# Reading a minibinder's interface with DinB

The target is the damage-inducible protein DinB from Bacillales, or possibly one domain of it, and the binder is a helical miniprotein of 83 residues. Every structure here is computed, and every gain or loss is an estimate rather than a measurement.

Target sequence: MNEYIKSVLNQIHIAVNSTIDIMDKLETSDLAIQPTENKLSIGQLAAHLSLICQADLLISNEASEEQMSIFYSSNHLQTILEMKETLLANYNLLENRYLEYTKEELMQTTTSYWGVSYTRFEWLLEISSHLYHHRGQLHAMLVHCVGKDPEVALFE

Starting binder: SQREFFARMRELLEGLDDEEKLPETLEDIAEAVRGYEPSGPDAPRIREFKNQLRAFVASGTTNKHEIHETKAMFLGFIDEMSQ

Predicted structure:
């Protein structure tokens, strides 16, 4: 069981580190860039990426809507440094928590506050997919809409 | 006023749980966003919030994960601004 978890965590860690490498290429002025009218800015998407590991960990342990509202109100990220530090800290919390679960805990089904049920193991796969989806979105916005290729390795 | 806008927006966001009324609720959110222009020291943050609401409405999403995650984010902002 632990070897399967370590493999998924390694893929998440790759997404986290490459996202941090992308953020290293951003300047403060980039955060306000909104490539498409009435859609997310670079900064809003980067902030979202920074929170996924912790937000989805809380959801996977049955956090209520109210608890998630408190989480988001406590986590307003405004600078690139805050986003990078938060992203890494949230990954470390996710990694530590998942390495502590027993096999029985990993196979327990938990239910989001809107009614979706997965095992804790499948929640970790969802977190990986969620990070890669938004990393792809951020990279494509920079390269194709802003013309600012960060030139980072997205995969090993 | 700012207080009236946030009270109305909270009411509308609570309506997002009703899937059958989702198109109507999204339209009401868009109308409320158009009907309020912030002023004062919080105006830049409230304009950003309005942009996020516009993006959410314009997405046309029916994905429950996206809807509920976004709802929690918006309610959290409203709670912060109400302190």
């Amino acid at each position: 069981m632990n070897e399967y978890i370590k493999s998924v965590l390694n893929q998440i860690h790759i997404a986290v580190n490459s996202t941090i490498d992308i953020m290293d290429k951003l300047e403060t002025s980039d955060l306000a860039i909104q490539p498409t009218e009435n859609k997310l800015s670079i900064g809003q998407l980067a902030a979202h990426l920074s929170l996924i590991c912790q937000a989805d960990l809380l959801i996977s342990n049955e956090a209520s809507e109210e608890q998630m509202s408190i989480f988001y109100s406590s986590n307003h990220l405004q600078t690139i440094l805050e986003m990078k530090e938060t992203l890494l800290a949230n990954y470390n919390l996710l990694e530590n928590r998942y390495l502590e679960y027993t096999k029985e805990e990993l196979m327990q089904t938990t239910t989001s506050y809107w009614g979706v049920s997965y095992t804790r193991f499948e929640w970790l796969l969802e977190i990986s997919s969620h990070l890669y989806h938004h990393r792809g979105q951020l990279h494509a916005m920079l390269v194709h809409c802003v013309g600012k290729d960060p030139e980072v390795a997205l995969f090993e | 006023s700012q207080r009236e806008f946030f009270a109305r927006m909270r009411e509308l966001l609570e309506g997002l749980d009703d899937e059958e009324k989702l198109p109507e609720t999204l339209e009401d959110i868009a109308e409320a966003v158009r009907g309020y222009e912030p002023s004062g020291p919080d105006a830049p943050r409230i304009r950003e919030f309005k942009n996020q609401l516009r993006a959410f409405v314009a997405s046309g999403t029916t994905n429950k994960h996206e809807i509920h995650e976004t709802k929690a984010m918006f309610l959290g902002f409203i709670d912060e601004m109400s302190q």

The starting design leans on its third and fourth helices. In helix 3, Gln52, Arg54 and Ala55 rest against target Gln44, Asn38 and Lys39, respectively. In helix 4, Lys64, His65 and His68 gather around target Trp114, Lys71 forms a salt bridge with target Glu65, and Ala72 and Met73 meet target Tyr72. Some like charges sit close together: binder Glu14 and Asp17 near target Glu65, and binder Glu69 near target Asp56.

Each step makes one or two substitutions in the baseline, the best binder so far, which is initially this starting design.

Step 1. Would tyrosine in place of Glu14, with valine in place of Met73, make a stronger or a weaker candidate? Result: Weaker, the prediction says. Tyr14 removes a charge clash in helix 1 but only grazes target Glu65. Val73 still lies against target Tyr72, and binder Glu48 settles against target Gln44. These contacts offer no clear explanation for the loss.

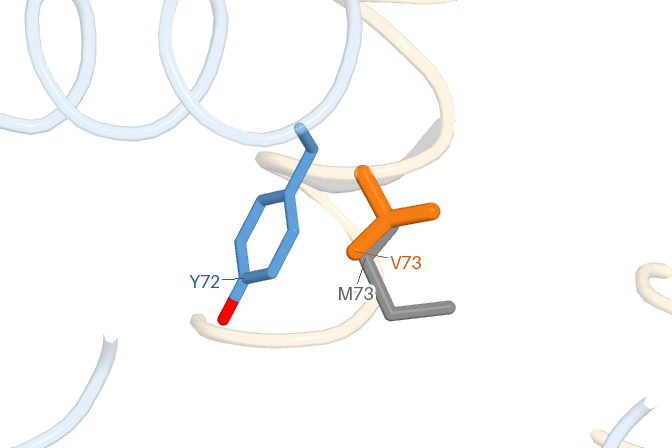
Valine in place of Met73 beside target Tyr72, with the old side chain gray, the new one orange and the target blue. These views use one predicted model apiece and draw its polar contacts as dashes; some don't hold up in repeat predictions, and the text doesn't count them.

Step 2. Where do glycine in place of Ala72 and isoleucine in place of Met73 land relative to the baseline? Result: Far below it in predicted binding. No reliable pose emerges. Ala72 normally nestles against target Met68 and Tyr72, with a backbone hydrogen bond to target Ser69. Glycine removes its methyl group and tends to loosen helices, though branched Ile73 could also be responsible.

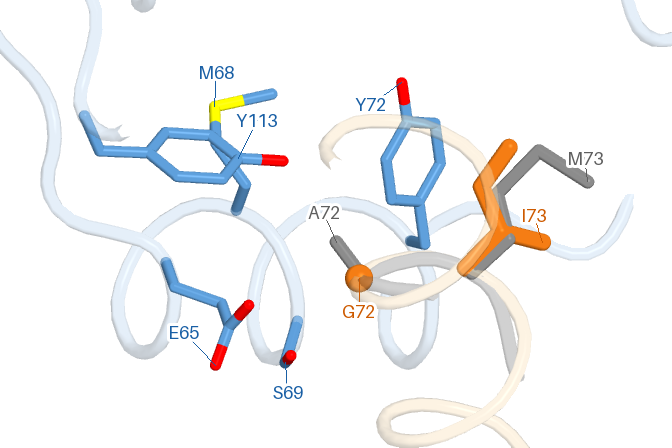
Glycine for Ala72 and isoleucine for Met73, laid onto the baseline pose near target Met68, Ser69 and Tyr72.

Step 3. What is the binding outcome of glutamate in place of Lys71? Result: A large predicted reduction. The complex has no dependable arrangement. Lys71 lies along target Glu65 and pairs with its charge, so reversing that charge probably turns attraction into repulsion.

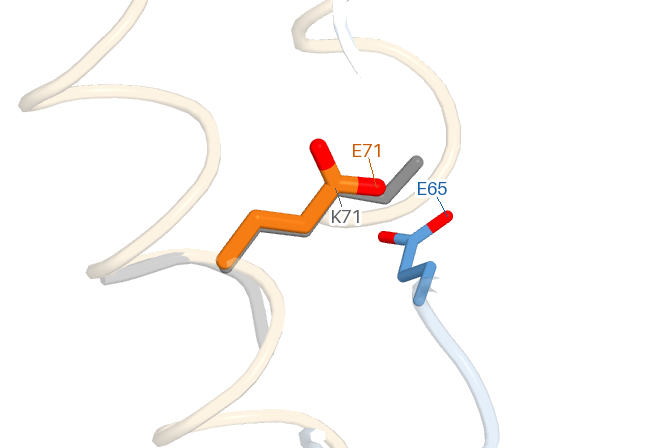
Glutamate in place of Lys71, with target Glu65.

Step 4. Is the candidate stronger or weaker with asparagine in place of Ala72? Result: Much weaker, by computation. The model cannot place this binder with confidence. Asparagine is larger and more polar than alanine and less suited to a helix, so it plausibly fits poorly against target Met68 and Tyr72.

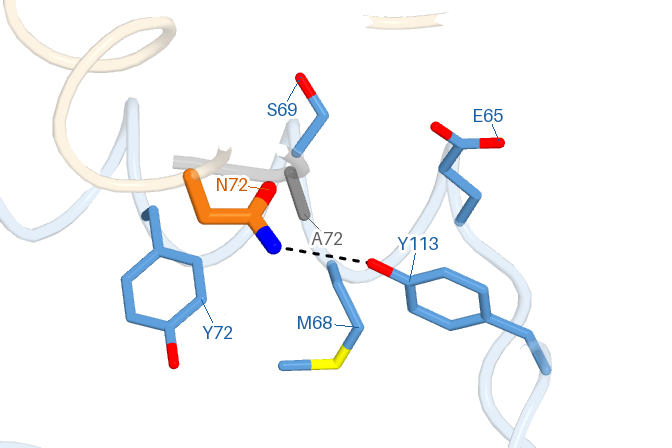
Asparagine in place of Ala72, near target Met68, Ser69 and Tyr72.

Step 5. How does phenylalanine in place of Glu48, with histidine in place of Glu80, compare with the baseline? Result: It is predicted to fall far below. The pose becomes uncertain, although the original glutamates only brush target Gln44 and Ser73, respectively. Such light contacts do not explain so large a drop, and neither substitution can be singled out.

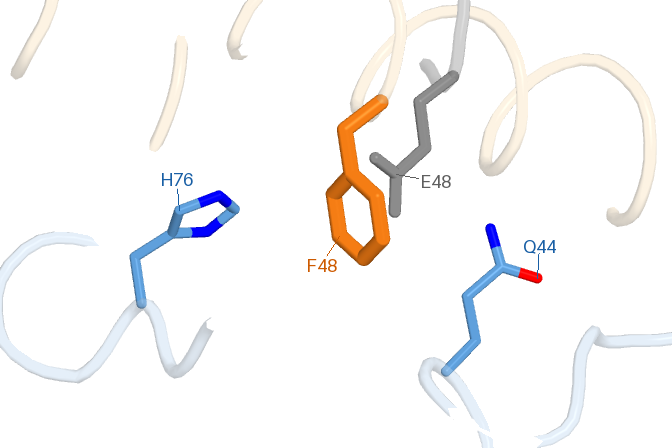
Phenylalanine in place of Glu48, near target Gln44 and His76.

Step 6. What happens to binding with arginine in place of Glu48 and glutamate in place of Asp79? Result: A reduction in the model. The old residues graze target Gln44 and Ser69, while neither new one keeps a steady contact. The longer side chains apparently find no partner.

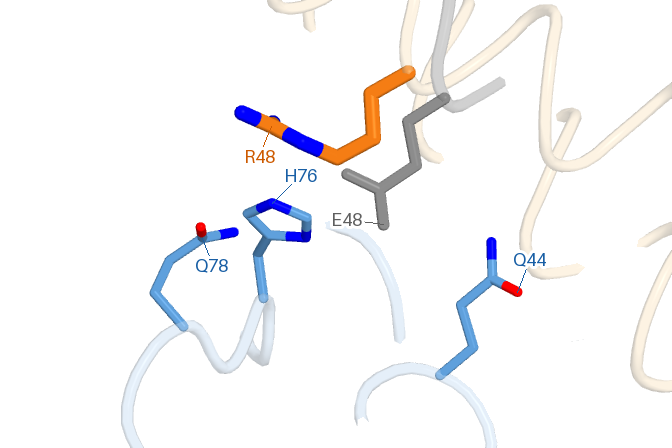
Arginine in place of Glu48, near target Gln44, His76 and Gln78.

Step 7. Would tyrosine in place of both Glu48 and Ala55 strengthen or weaken the candidate? Result: It is expected to weaken it greatly. No trustworthy pose is found. Ala55 sits against Lys39 in a target loop, where a ring may be too bulky, but Tyr48 could contribute as well.

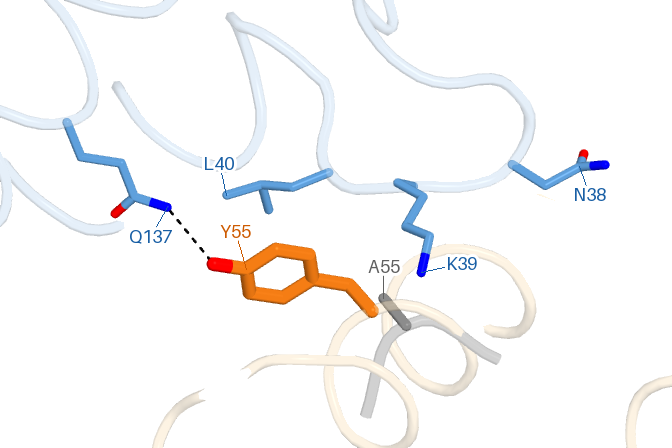
Tyrosine in place of Ala55, by target Asn38, Lys39 and Leu40.

Step 8. Where does the design land with isoleucine in place of Ala55 and methionine in place of Leu75? Result: Below the baseline, as modelled. Ile55 keeps target Lys39 and also reaches target Asn38. In helix 4, Met75 still skims target Ser69 but loses leucine's faint touch on target Glu65. Extra contact with the loop does not ensure a better design.

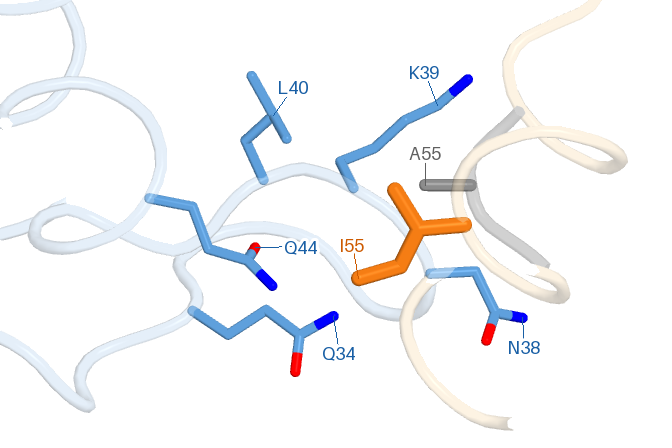
Isoleucine in place of Ala55, by target Asn38 and Lys39.

Step 9. What is the binding outcome of aspartate in place of Glu48 and arginine in place of His65? Result: A predicted improvement. Asp48, like the glutamate, hardly meets target Gln44. Arg65 keeps histidine's contact with target Trp114 and adds salt bridges to target Asp56 and Glu126, plus a hydrogen bond to target His130. Binder Glu69 gains contacts with target Tyr113 and Trp114, and binder Gly76 a backbone hydrogen bond to target Ser69. A long, positive side chain reaching an acidic patch is the likeliest explanation, though it is not tested alone. Both substitutions enter the baseline.

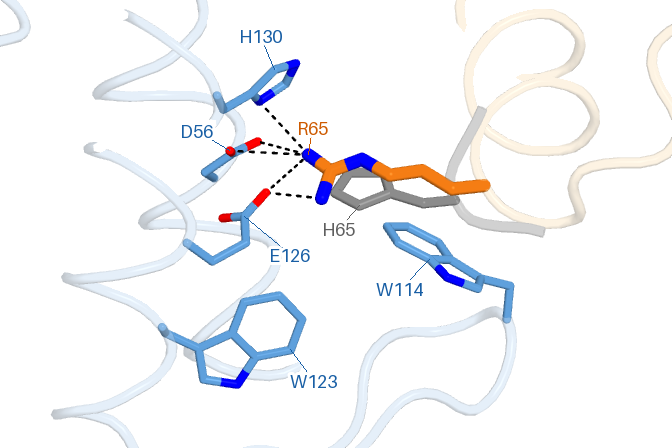
Arginine in place of His65, among target Asp56, Trp114, Glu126 and His130.

Step 10. Does glutamine in place of Asn51 give a stronger or a weaker candidate? Result: Stronger, according to the model. Asn51, in helix 3, has no lasting target contact. Gln51 rests against target Gln34 and hydrogen bonds to target Gln44 and the backbone of target Lys39. One extra methylene appears to bring the same amide within reach of its partners. Gln51 is carried forward.

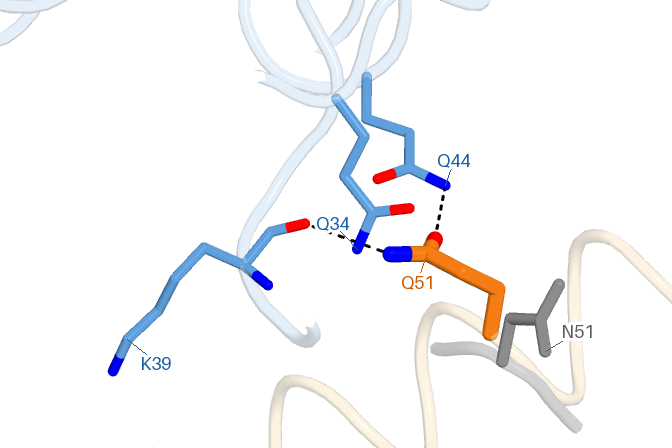
Glutamine in place of Asn51, with target Gln34, Lys39 and Gln44.

Step 11. Where do leucine in place of Ala55 and asparagine in place of Asp79 leave the design? Result: Far below the baseline in computed binding. Leu55 adds target Asn38 to its contact with target Lys39, while Asn79 slips away from target Ser69. Binder Gln51 loses target Gln34 and the Lys39 backbone, and binder Asp48 loses the hydrogen bond it now makes to target Gln44 in the baseline. Bulk at position 55 may be displacing this polar network.

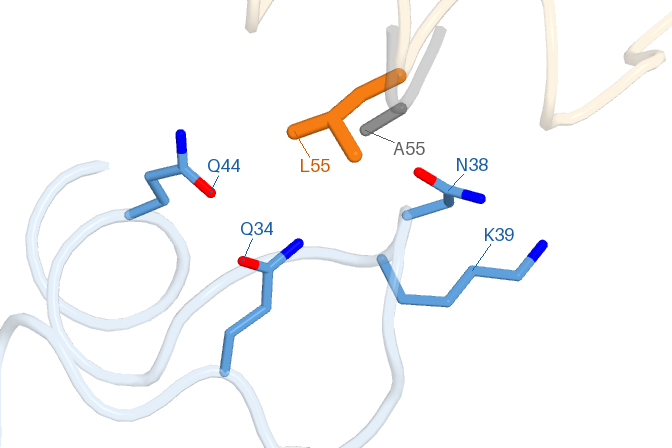
Leucine in place of Ala55, near target Gln34, Asn38, Lys39 and Gln44.

Step 12. How does binding respond to glutamate in place of Asp48 and asparagine in place of Gln52? Result: With a large predicted reduction. Asn52 trades packing against target Gln44 for a hydrogen bond, but Glu48 gives up its own bond to that residue. Binder Gln51 loses the target Lys39 backbone, and binder Phe77 loses target His76. Side-chain length seems to matter around target Gln44, even with the chemical groups unchanged.

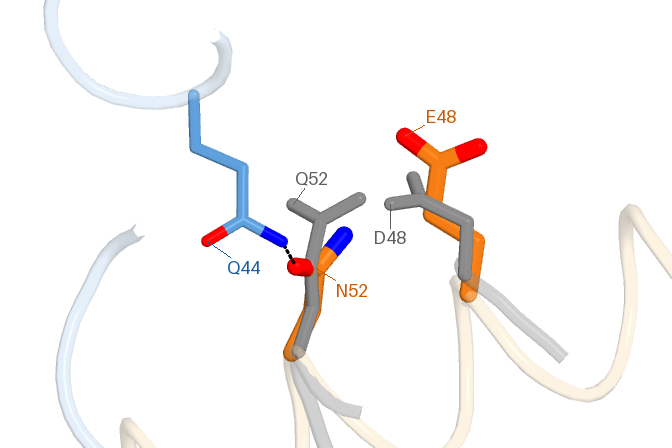
Asparagine for Gln52 and glutamate for Asp48, around target Gln44.

Step 13. Would asparagine in place of Asp17, with serine in place of Gly76, be stronger or weaker? Result: Much weaker, on this prediction. The binder has no convincing placement. Neutralizing loop residue Asp17 should ease repulsion from target Glu65, so suspicion falls on Ser76, which may crowd glycine's close approach to target Ser69. The pairing leaves that unproven.

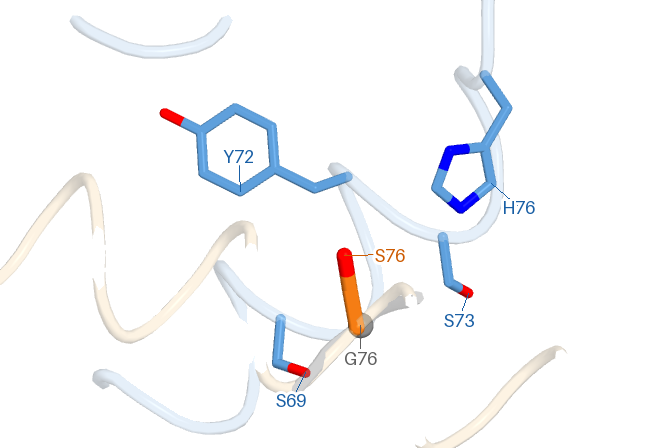
Serine in place of Gly76, near target Ser69, Tyr72, Ser73 and His76.

Step 14. Where does tyrosine in place of Lys71 land relative to the baseline? Result: Far below it, the model suggests. The ring still leans on target Glu65, but the salt bridge is gone, and binder His68 and Glu69 lose their backbone hydrogen bonds to target Tyr113. Together with step 3, this suggests that position 71 needs its positive charge.

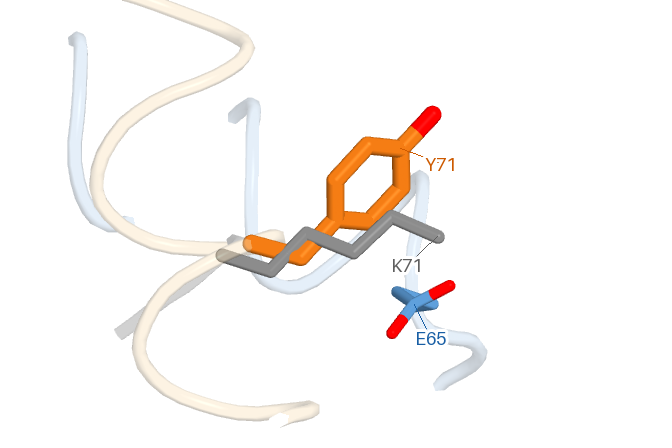
Tyrosine in place of Lys71, beside target Glu65.

Step 15. What is the binding outcome of lysine in place of Glu69 and glycine in place of Ala72? Result: A steep predicted decline. No pose can be assigned with confidence. Although Glu69 sits near acidic target Asp56, in this baseline it hydrogen bonds to target Tyr72 and Tyr113 and rests on target Trp114. Lysine cannot accept those side-chain bonds, and Gly72 again removes a packing methyl, so either could be costly.

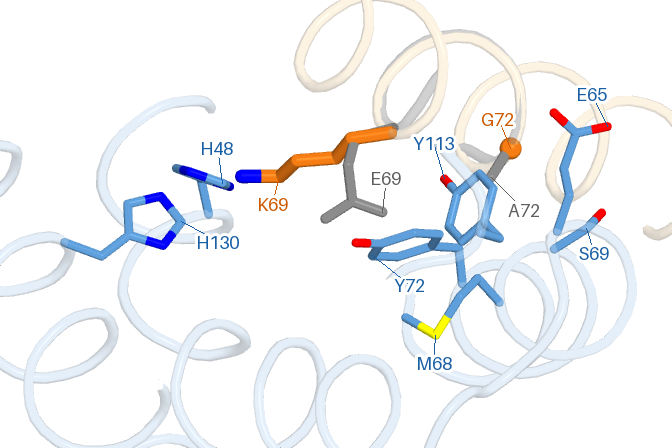
Lysine for Glu69 and glycine for Ala72, laid onto the baseline pose near target Met68, Tyr72 and Tyr113.

Step 16. Do glutamate in place of Ala55 and tyrosine in place of Lys71 make a stronger or a weaker candidate? Result: A much weaker one is predicted. The docking is again uncertain. Glu55 might in principle pair with target Lys39, but nothing shows that it does. Tyr71 already fares badly alone, so this says little about position 55.

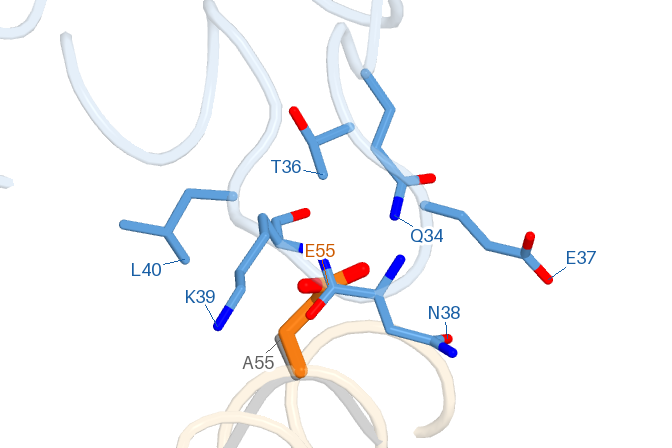
Glutamate in place of Ala55, laid onto the baseline pose near target Glu37, Asn38 and Lys39.

Step 17. How does arginine in place of Glu69 stand against the baseline? Result: Far below it in expected binding. Arg69 lies against target His48 and abandons glutamate's contacts with target Tyr72, Tyr113 and Trp114. Binder Gly76 and Phe77 also lose their holds on target Ser69 and His76. Glutamate's hydrogen bonds appear to be worth more than relief from the like charge of target Asp56.

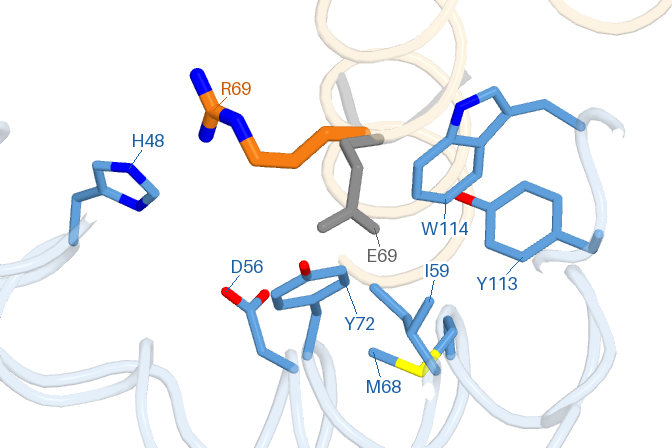
Arginine in place of Glu69, near target His48, Asp56, Tyr72, Tyr113 and Trp114.

Step 18. What happens to binding with aspartate in place of Arg54 and tyrosine in place of Phe77? Result: A large predicted improvement. Position 54 only brushes target Asn38, before and after. Tyr77 keeps phenylalanine's contact with target His76 and adds target Tyr72, while binder Met81 also comes to rest on target His76. Fuller packing toward the end of helix 4 is a plausible cause, though the charge reversal at 54 may contribute. Both substitutions are kept.

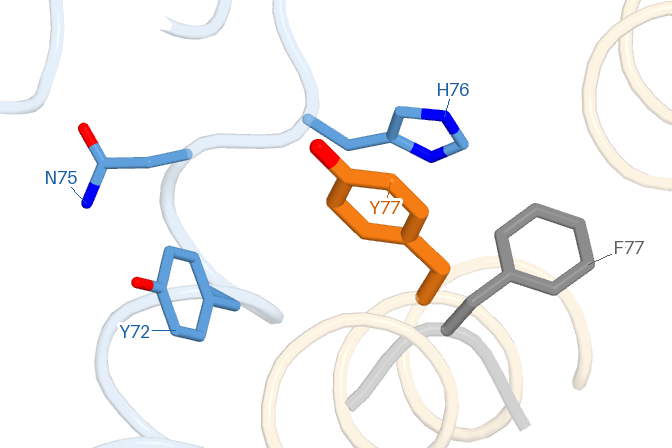
Tyrosine in place of Phe77, with target Tyr72, Asn75 and His76.

That variant is the best overall. It carries Asp48, Gln51, Asp54, Arg65 and Tyr77, has a confidently modelled interface, and is predicted to bind far better than the starting design.

Final binder: SQREFFARMRELLEGLDDEEKLPETLEDIAEAVRGYEPSGPDAPRIRDFKQQLDAFVASGTTNKREIHETKAMFLGYIDEMSQ

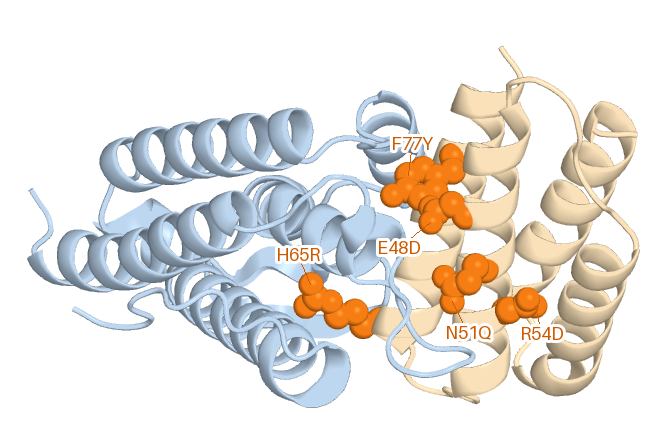
The whole final complex, with the target pale blue, the binder pale orange and side chains that differ from the start as orange spheres.

So what does this target want? On helix 4, the predictions favor positive charge at two places: Arg65 reaching target Asp56 and Glu126, and Lys71 paired with target Glu65. Between them, binder His68 and Glu69 engage target Tyr113 and Trp114, with Glu69 also accepting hydrogen bonds from the target's tyrosines. Further along, the favored designs keep small residues, Ala72 and Gly76, close to the target helix and set Tyr77 against target Tyr72 and His76.

On helix 3, the predictions favor polar side chains of the right length, with Asp48, Gln51 and Gln52 around target Gln44, and a small Ala55 beside the target's Lys39 loop.

They argue against removing the charge at 71, reversing it at 69 or replacing Ala72. More tentatively, since these substitutions come only in pairs, they disfavor larger residues at 48, 55 and 76. Before removing an apparent charge clash, check which hydrogen bonds would go with it.